# Side-chain changes at the interface of a nanobody and a DUF2846 protein

## The starting design and its pose

The starting design was a nanobody (VHH) that lay across loops and strands of a DUF2846 domain-containing protein from *Frateuria aurantia*. All structures and effects described here were computed, by predicting each complex and scoring its interface, and none was measured.

Target sequence: MIKQALMASAVLGLAACAQPAQHTYVHDAVSSRLFLYQPSSDGSAVLDVVRANGLFGGGCATELKIDGRVVAQFQQGERASFHLVPGSHRLEARHFGACKAGSVSLTAELDAGRHPTLAIGSHGESLGWVPAGQS

Starting nanobody: QVQLVESGGGLVRPGGSLRLSCAASGSIFSFYSSGWYRQAPGKQRELVARIFDDGFTHYADSVKGRFTISRDNAKNAVYLQMNSLKPEDTAVYYCNAISSDYDFQLYWGQGTQVTVSS

Backbone model:
């Protein structure tokens, strides 16, 4: 029996050029590619990060930096949470491998008790906030 | 090819100490960062401590004040001094390193067992 997620990933991934719903391919990042700000009582501001799925860009990894430090490497469809001190943080995604090398960055104000979601583009070339209510 | 080799694991009583070592094999190797992870039976691998090339360190809450990560650049080695060990520290401990060469390649050791029991 094919679940909706399996139909989107197993069959439609071979036959369709259209992007399936992001939820059908998103999964937790492997813990061995998470390097900093993992669950901690000191980090009351939670930043959720997801790298989008796509038909292209699967051969490149995206490195996430927070405040100048590499905290994770994301493959397409991976998500993770980072526990930070509330306040201003500089966020940067650097992509490498089969993709064109480059980086994008932004500065965010993170507050305790909120869980904003940062989306990294499927090719690692963009950073954007997922609007509230799209969870 | 670079390989990481852990040493220093073993059996120790609660309250005891161990010092784990992680050395890169052969060639000169410089880390952007290096860290220790652990995995207890039935649990996911978790970050314990990490040290960066500028000396910045970070520790999991469960080990702050008891464990100290350090490095010796001349020996190309990273250490984890574990004091005041508790039974819940029992796990396989893995060394990890991120090189700034070749698109920040990730290296792992094969692990060393630490067992804390009476």
């Amino acid at each position: 029996m094919i679940k909706q997620a399996l139909m989107a990933s197993a069959v439609l991934g071979l036959a369709a050029c259209a992007q399936p719903a992001q939820h059908t391919y998103v999964h937790d990042a492997v813990s061995s590619r998470l390097f900093l700000y993992q669950p901690s009582s000191d980090g009351s501001a939670v930043l959720d990060v997801v790298r989008a799925n796509g038909l292209f860009g699967g051969g490149c990894a995206t490195e996430l930096k927070i405040d100048g430090r590499v905290v994770a490497q994301f493959q397409q469809g991976e998500r993770a949470s980072f526990h930070l001190v509330p306040g201003s943080h500089r966020l940067e995604a650097r992509h490498f491998g089969a993709c064109k090398a480059g980086s994008v960055s932004l500065t965010a104000e993170l507050d305790a008790g909120r869980h904003p979601t940062l989306a990294i583009g499927s090719h690692g070339e963009s950073l954007g906030w997922v609007p509230a209510g799209q969870s | 090819q670079v390989q990481l080799v852990e040493s220093g694991g073993g059996l120790v009583r609660p309250g005891g100490s161990l010092r784990l070592s992680c050395a890169a094999s052969g060639s000169i190797f410089s880390f952007y960062s290096s860290g220790w992870y652990r995995q207890a039976p039935g649990k996911q691998r978790e970050l314990v401590a990490r040290i960066f090339d500028d000396g910045f360190t970070h520790y999991a809450d469960s080990v702050k004040g008891r464990f100290t990560i350090s490095r010796d650049n001349a020996k190309n080695a990273v250490y984890l001094q574990m004091n005041s060990l508790k039974p819940e520290d029992t796990a396989v401990y893995y060394c990890n390193a991120i090189s700034s060469d070749y698109d920040f390649q990730l290296y792992w050791g094969q692990g060393t067992q630490v067992t804390v029991s009476s």

Residues are numbered sequentially along each chain, without an antibody numbering scheme. The target loop from S31 to D42 ran along the binder's framework and CDRs. Binder L47, R50, I98 and L106 gathered around target F35, while F52, F56 and H58 of CDR2 covered target L36. At one end of this loop, binder Y37, R45 and W108 met target L34, S31 and S32, respectively. At the other, binder D61 and K64 made polar contacts with target S40, S41 and D42.

On the target strands, R69 formed a salt bridge with binder D54, and V70 lay against binder Y32. CDR3 reached target E63, Q73, R94 and F96, with binder D103 forming a salt bridge to R94.

## CDR3 and the surface around target F35

The first trial, F104→S in the binder's CDR3, was superior to the starting design by the score. The phenylalanine had rested against target E63, whereas serine formed hydrogen bonds with both E63 and R94 and kept the backbone hydrogen bond to Q73. Binder Y102 also gained contacts with target R94 and A101. A small hydroxyl probably suited these charged neighbours better than a nonpolar ring did, and the change was carried forward.

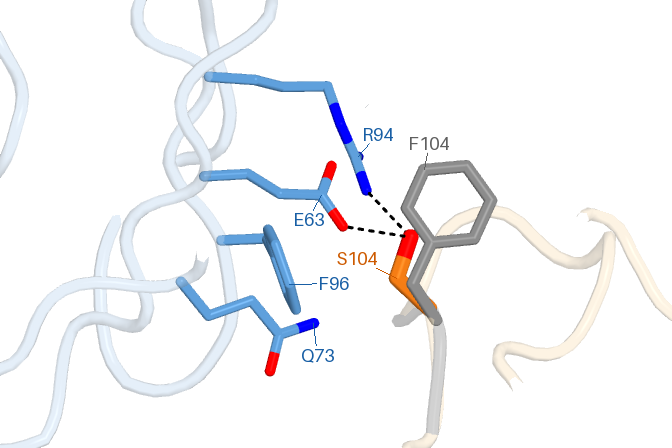
F104→S beside target E63, Q73, R94 and F96, with the old side chain in gray, the new one in orange and target residues in blue. Only one of the repeated predictions is pictured each time, with dashes for its possible hydrogen bonds; the text counts only contacts that most of the models share.

L106→R, also in CDR3, proved far inferior to the best design so far. Leucine had lain against target F35, but with arginine the complex could not be predicted with confidence. No new contacts could therefore be read, although a long, charged side chain was plausibly a poor substitute in this hydrophobic cluster.

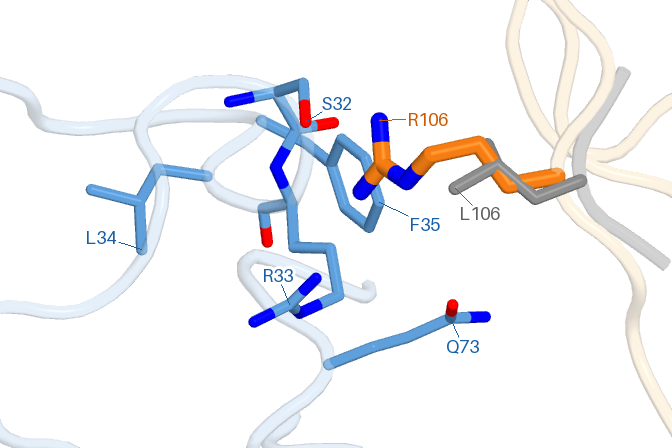
L106→R, laid onto the earlier design's pose, near target R33, L34, F35 and Q73.

With I98→W in the same loop, the binder was again far inferior by the score. Isoleucine had been another partner of target F35, and the variant gave no reliable binding pose. Tryptophan is also hydrophobic, so its much greater bulk was the likelier difficulty.

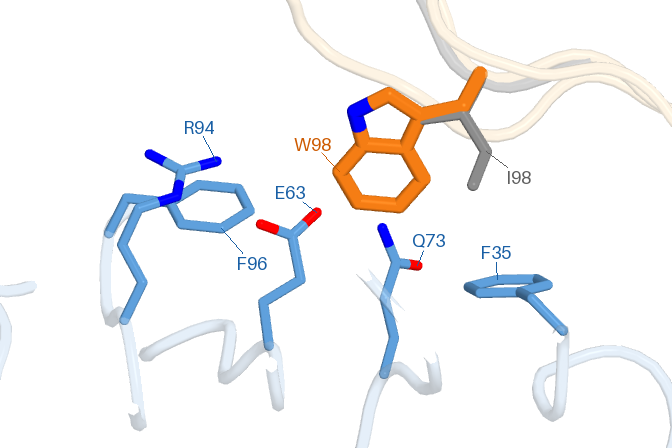
I98→W, superimposed on the earlier design's pose, with target F35, E63, Q73, R94 and F96.

The binder change L106→I left the score essentially level. Isoleucine preserved the contact with target F35 and added one with Q73. Together with the arginine result, this suggested that the position needed a moderately sized aliphatic group but tolerated different branching. Leucine was retained.

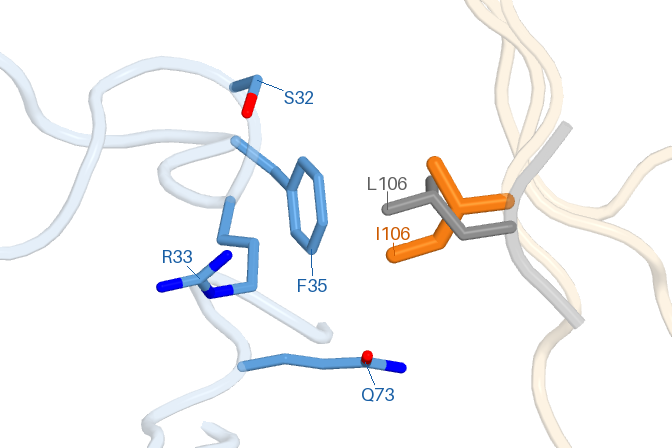
L106→I with target S32, R33, F35 and Q73.

## The three CDRs and the target strands

D54→E in CDR2 was neither superior nor inferior to the best design so far. Both acids formed a salt bridge with target R69, so the extra methylene appeared to be accommodated. Binder Y32 gained a hydrogen bond to the backbone of target G68, and binder L106 reached target Q73, without evident benefit. Aspartate stayed.

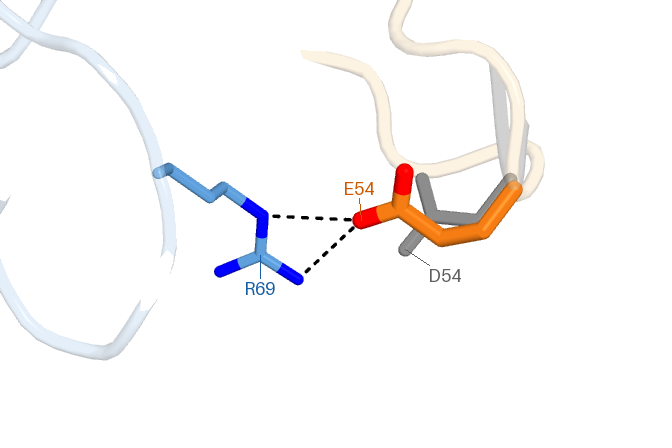
D54→E opposite target R69.

In CDR1, Y32→I was inferior by the score. Tyrosine had lain against target V70 and hydrogen-bonded to its backbone, whereas isoleucine only grazed it. Farther away, binder R50 lost its hydrogen bond to the backbone of target F35 and binder Y102 left target A101, although binder Y37 gained contact with target S32. The cost may thus have come from a wider readjustment of the interface. The change was discarded.

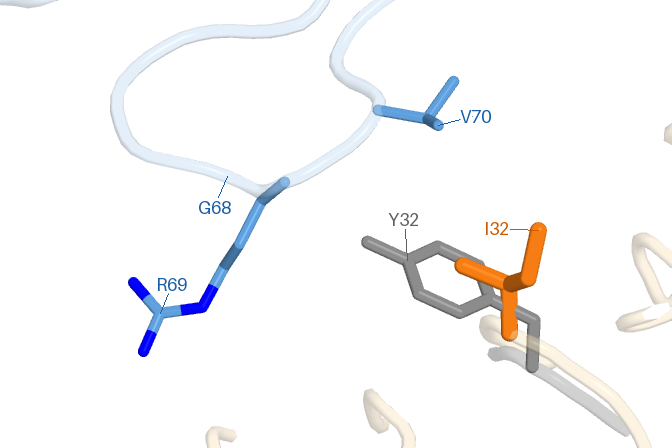
Y32→I next to target G68, R69 and V70.

The next trial, Y102→D in CDR3, yielded a superior design. The tyrosine ring had contacted target R94, F96 and A101. Aspartate gave up that packing and kept only the hydrogen bond from its own backbone to R94, so the contacts alone did not explain the gain. A negative charge near the arginine may have helped, though no salt bridge appeared. D102 joined S104 in the best design so far.

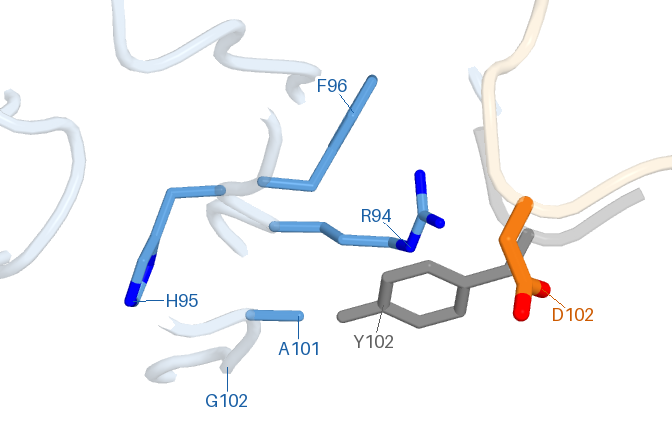
Y102→D with target R94, H95, F96, A101 and G102.

Combining F52→L in CDR2 with D103→N in CDR3 made the binder far inferior. Phenylalanine had spanned target L36 and R69, but leucine reached only R69. Binder L47 also lost contact with target F35, while binder S104 gained one with target F96. D103 no longer had its initial salt bridge by this stage, and like the asparagine it merely brushed F96. Poorer coverage of L36 and F35 was a plausible cause, but the two changes, one of which removed a charge, could not be separated.

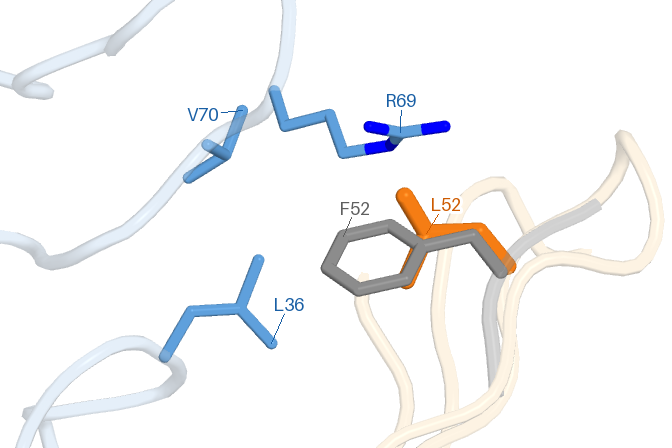
F52→L with target L36, R69 and V70.

F31→L in the binder's CDR1 was inferior to the best design so far. Neither side chain made a consistent contact with the target, so the effect was presumably indirect, perhaps through the shape of CDR1. Binder D61 lost its packing on target S40 and its hydrogen bond to the S41 backbone, and binder K64 lost its salt bridge with target D42. New contacts with target G68, S32 and P39 did not compensate, and phenylalanine was kept.

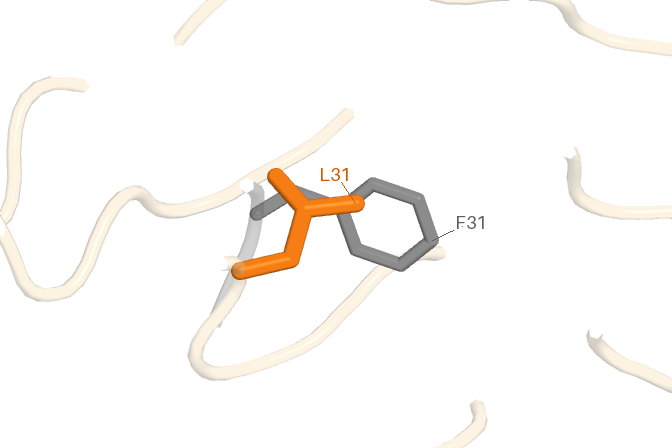
F31→L, with no target residue near enough to be drawn.

## CDR2 at target L36 and the neighbouring CDR1

Introduced together, S34→T in CDR1 and H58→Y in CDR2 were superior by the score. Binder position 34 had no persistent target contact in either form, and tyrosine lay against target L36 as histidine had. Binder Y32 gained the hydrogen bond to the target G68 backbone, and binder L106 reached target Q73, but both contacts had appeared with D54→E to no advantage. The larger ring might have covered L36 better, or threonine might have steadied the binder's fold. Neither could be credited alone, and both were carried forward.

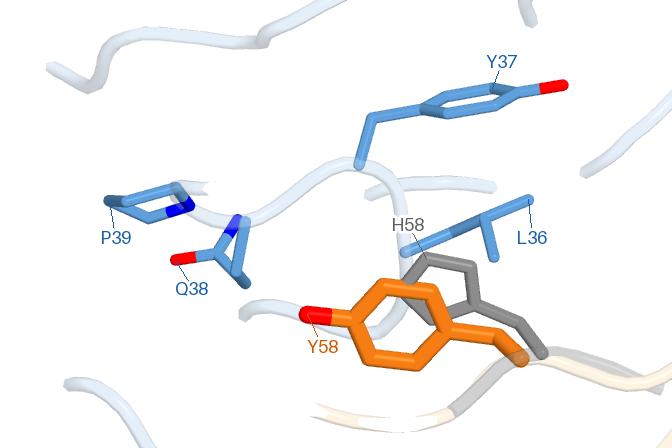
H58→Y beside target L36, Y37, Q38 and P39.

Y58→M then produced a far inferior binder. Methionine still touched target L36, and no contact changed elsewhere to account for so large a decline. A flat, rigid ring, which both histidine and tyrosine provide, may have fitted this surface better than a flexible chain.

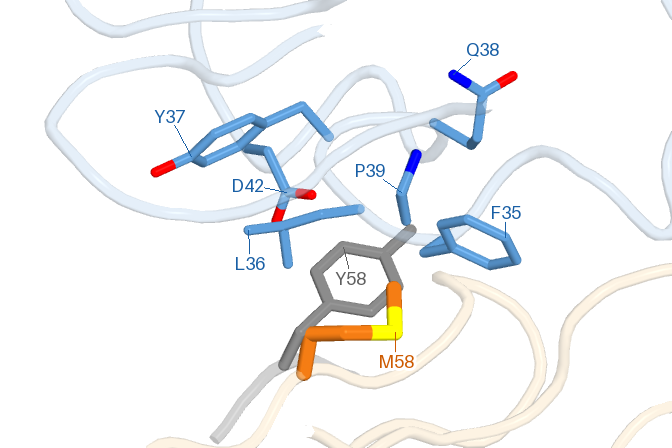
Y58→M with the target loop residues F35 to P39 and D42.

The score also placed F52→W, in CDR2, far below the best design so far. Tryptophan maintained the contact with target L36 and added a hydrogen bond to the backbone of V70. However, binder R50 lost its hydrogen bond to the target F35 backbone, binder D61 lost its hydrogen bond and packing with target S40, and binder Y58 now touched target P39. The larger ring probably disturbed the fit of the target loop, at a cost that outweighed the new bond.

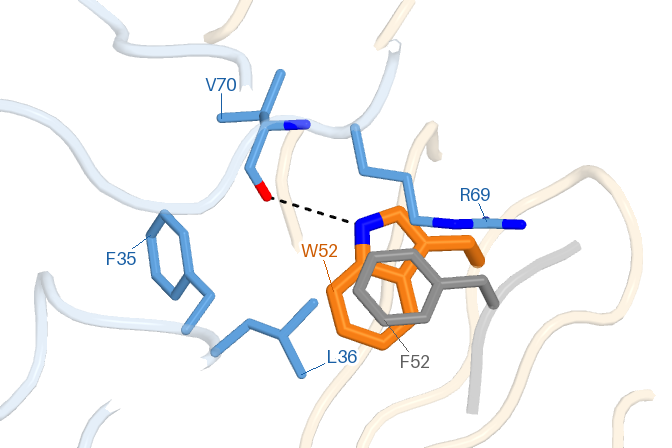
F52→W among target F35, L36, R69 and V70.

Back in CDR1, Y32→L was on a par with the best design so far. Leucine gave up the tyrosine's hydrogen bonds to the backbones of target G68 and V70 and made only slight contact with V70. Those bonds evidently contributed little in this setting, but the change brought no gain and was not adopted.

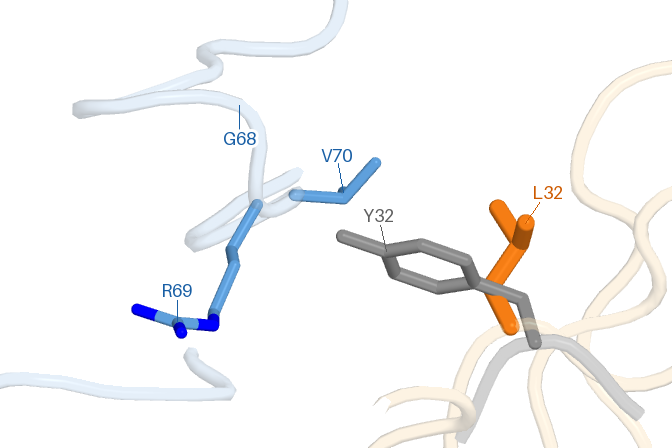
Y32→L near target G68, R69 and V70.

For Y32→D, the score was likewise about unchanged. Aspartate lost the same hydrogen bonds and scarcely reached target V70. Since both a nonpolar and a charged replacement were tolerated, the earlier cost of isoleucine may have reflected its branching next to the backbone, or the different design in which it was tested. Tyrosine remained.

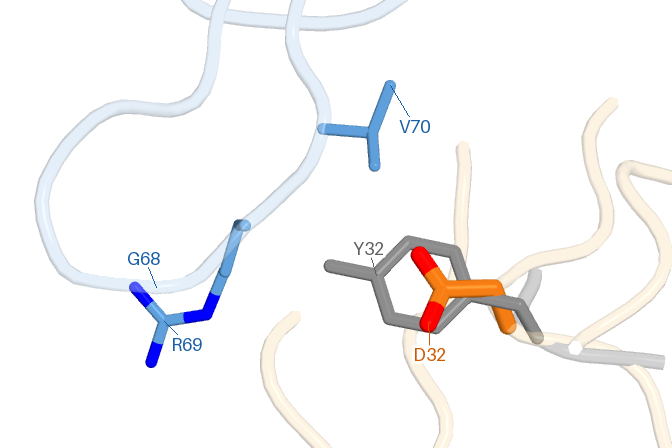
Y32→D alongside target G68, R69 and V70.

## CDR3 at target E63 and R94

Restoring two starting residues of the binder, through Y58→H and S104→F, was far inferior by the score. Histidine still contacted target L36. Phenylalanine kept the backbone hydrogen bond to target Q73 but replaced serine's hydrogen bonds to E63 and R94 with packing against E63 and F96. Binder D102, Y32 and D61 also lost their hydrogen bonds to target R94, G68 and S40, respectively, although D61 gained packing on S41. The result agreed with the first trial's preference for serine, but the share due to histidine was unknown.

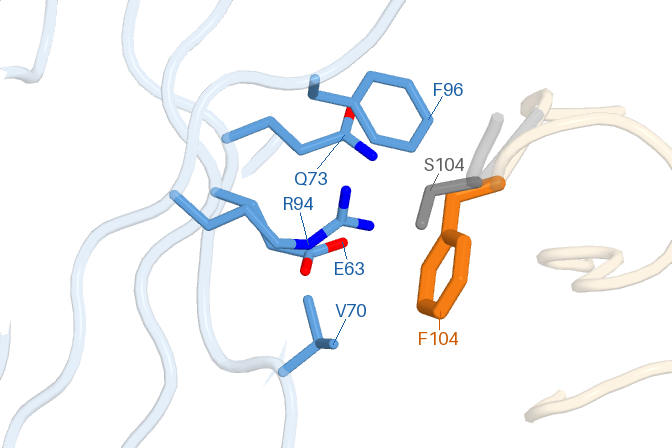
S104→F with target E63, V70, Q73, R94 and F96.

The CDR3 pair D102→W and S104→N was also far inferior to the best design so far. Tryptophan found no stable partner on the target. Asparagine kept the hydrogen bonds to target E63 and Q73 and packed against E63 and F96, but neither position now bonded to R94. Binder Y32, R50 and D61 lost hydrogen bonds to target G68, F35 and S40, while binder Y58 met target P39. Releasing R94 may have unsettled the wider interface, though the blame could not be assigned to one change.

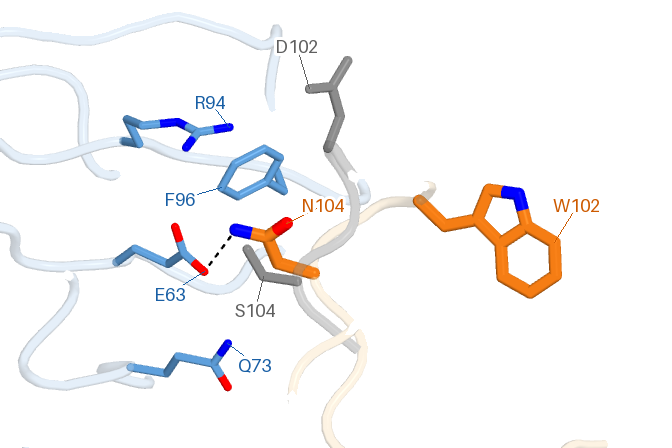
S104→N and D102→W with target E63, Q73, R94 and F96.

Made alone, D102→I gave a far inferior design. The backbone hydrogen bond to target R94 survived, so that bond was not sufficient to explain the value of aspartate. As with F52→W, binder R50 lost its hydrogen bond to target F35, binder D61 lost its hold on target S40, and binder Y58 touched target P39. Aspartate had surpassed both tyrosine and isoleucine, which suggested that a small acidic residue suited this site through its charge or its effect on the shape of CDR3.

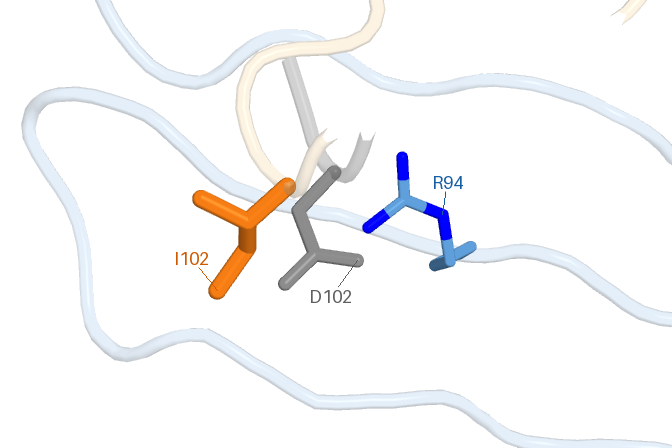
D102→I next to target R94.

## The interface as a whole

The best design overall carried S34→T, H58→Y, Y102→D and F104→S. It was far superior to the starting design by the score, and its interface was predicted with confidence.

Final nanobody: QVQLVESGGGLVRPGGSLRLSCAASGSIFSFYSTGWYRQAPGKQRELVARIFDDGFTYYADSVKGRFTISRDNAKNAVYLQMNSLKPEDTAVYYCNAISSDDDSQLYWGQGTQVTVSS

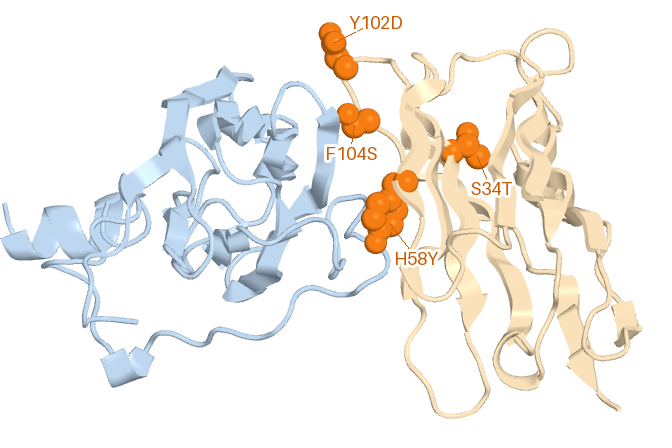
The whole final complex, with the target in pale blue, the binder in pale orange and the side chains that differ from the start as orange spheres.

The predictions favored a binder that fitted closely around target F35 and L36. At F35, this meant moderately sized aliphatic side chains, with isoleucine at binder position 98 and leucine or isoleucine at 106, supported by L47 and R50. At L36, it meant aromatic rings, with phenylalanine at 52 and tyrosine at 58, the latter adopted together with T34. F56 also covered L36 but was never varied.

Facing target E63 and R94, the predictions favored small polar residues, namely serine at binder position 104 and aspartate at 102. Either acid served at 54, opposite target R69, and position 32 accepted tyrosine, leucine or aspartate. The framework's polar contacts also appeared worth preserving, since every variant that lost the bond from binder R50 to the F35 backbone, or contacts from binder D61 to target S40, was inferior.

The changes to avoid, according to the predictions, were tryptophan at binder positions 52 and 98, arginine at 106, methionine at 58, isoleucine at 32, leucine at 31, and large nonpolar side chains at 102 and 104. Additional contacts alone were a poor guide to predicted binding, which seemed to depend more on matching the chemistry of each site while leaving the target loop seated.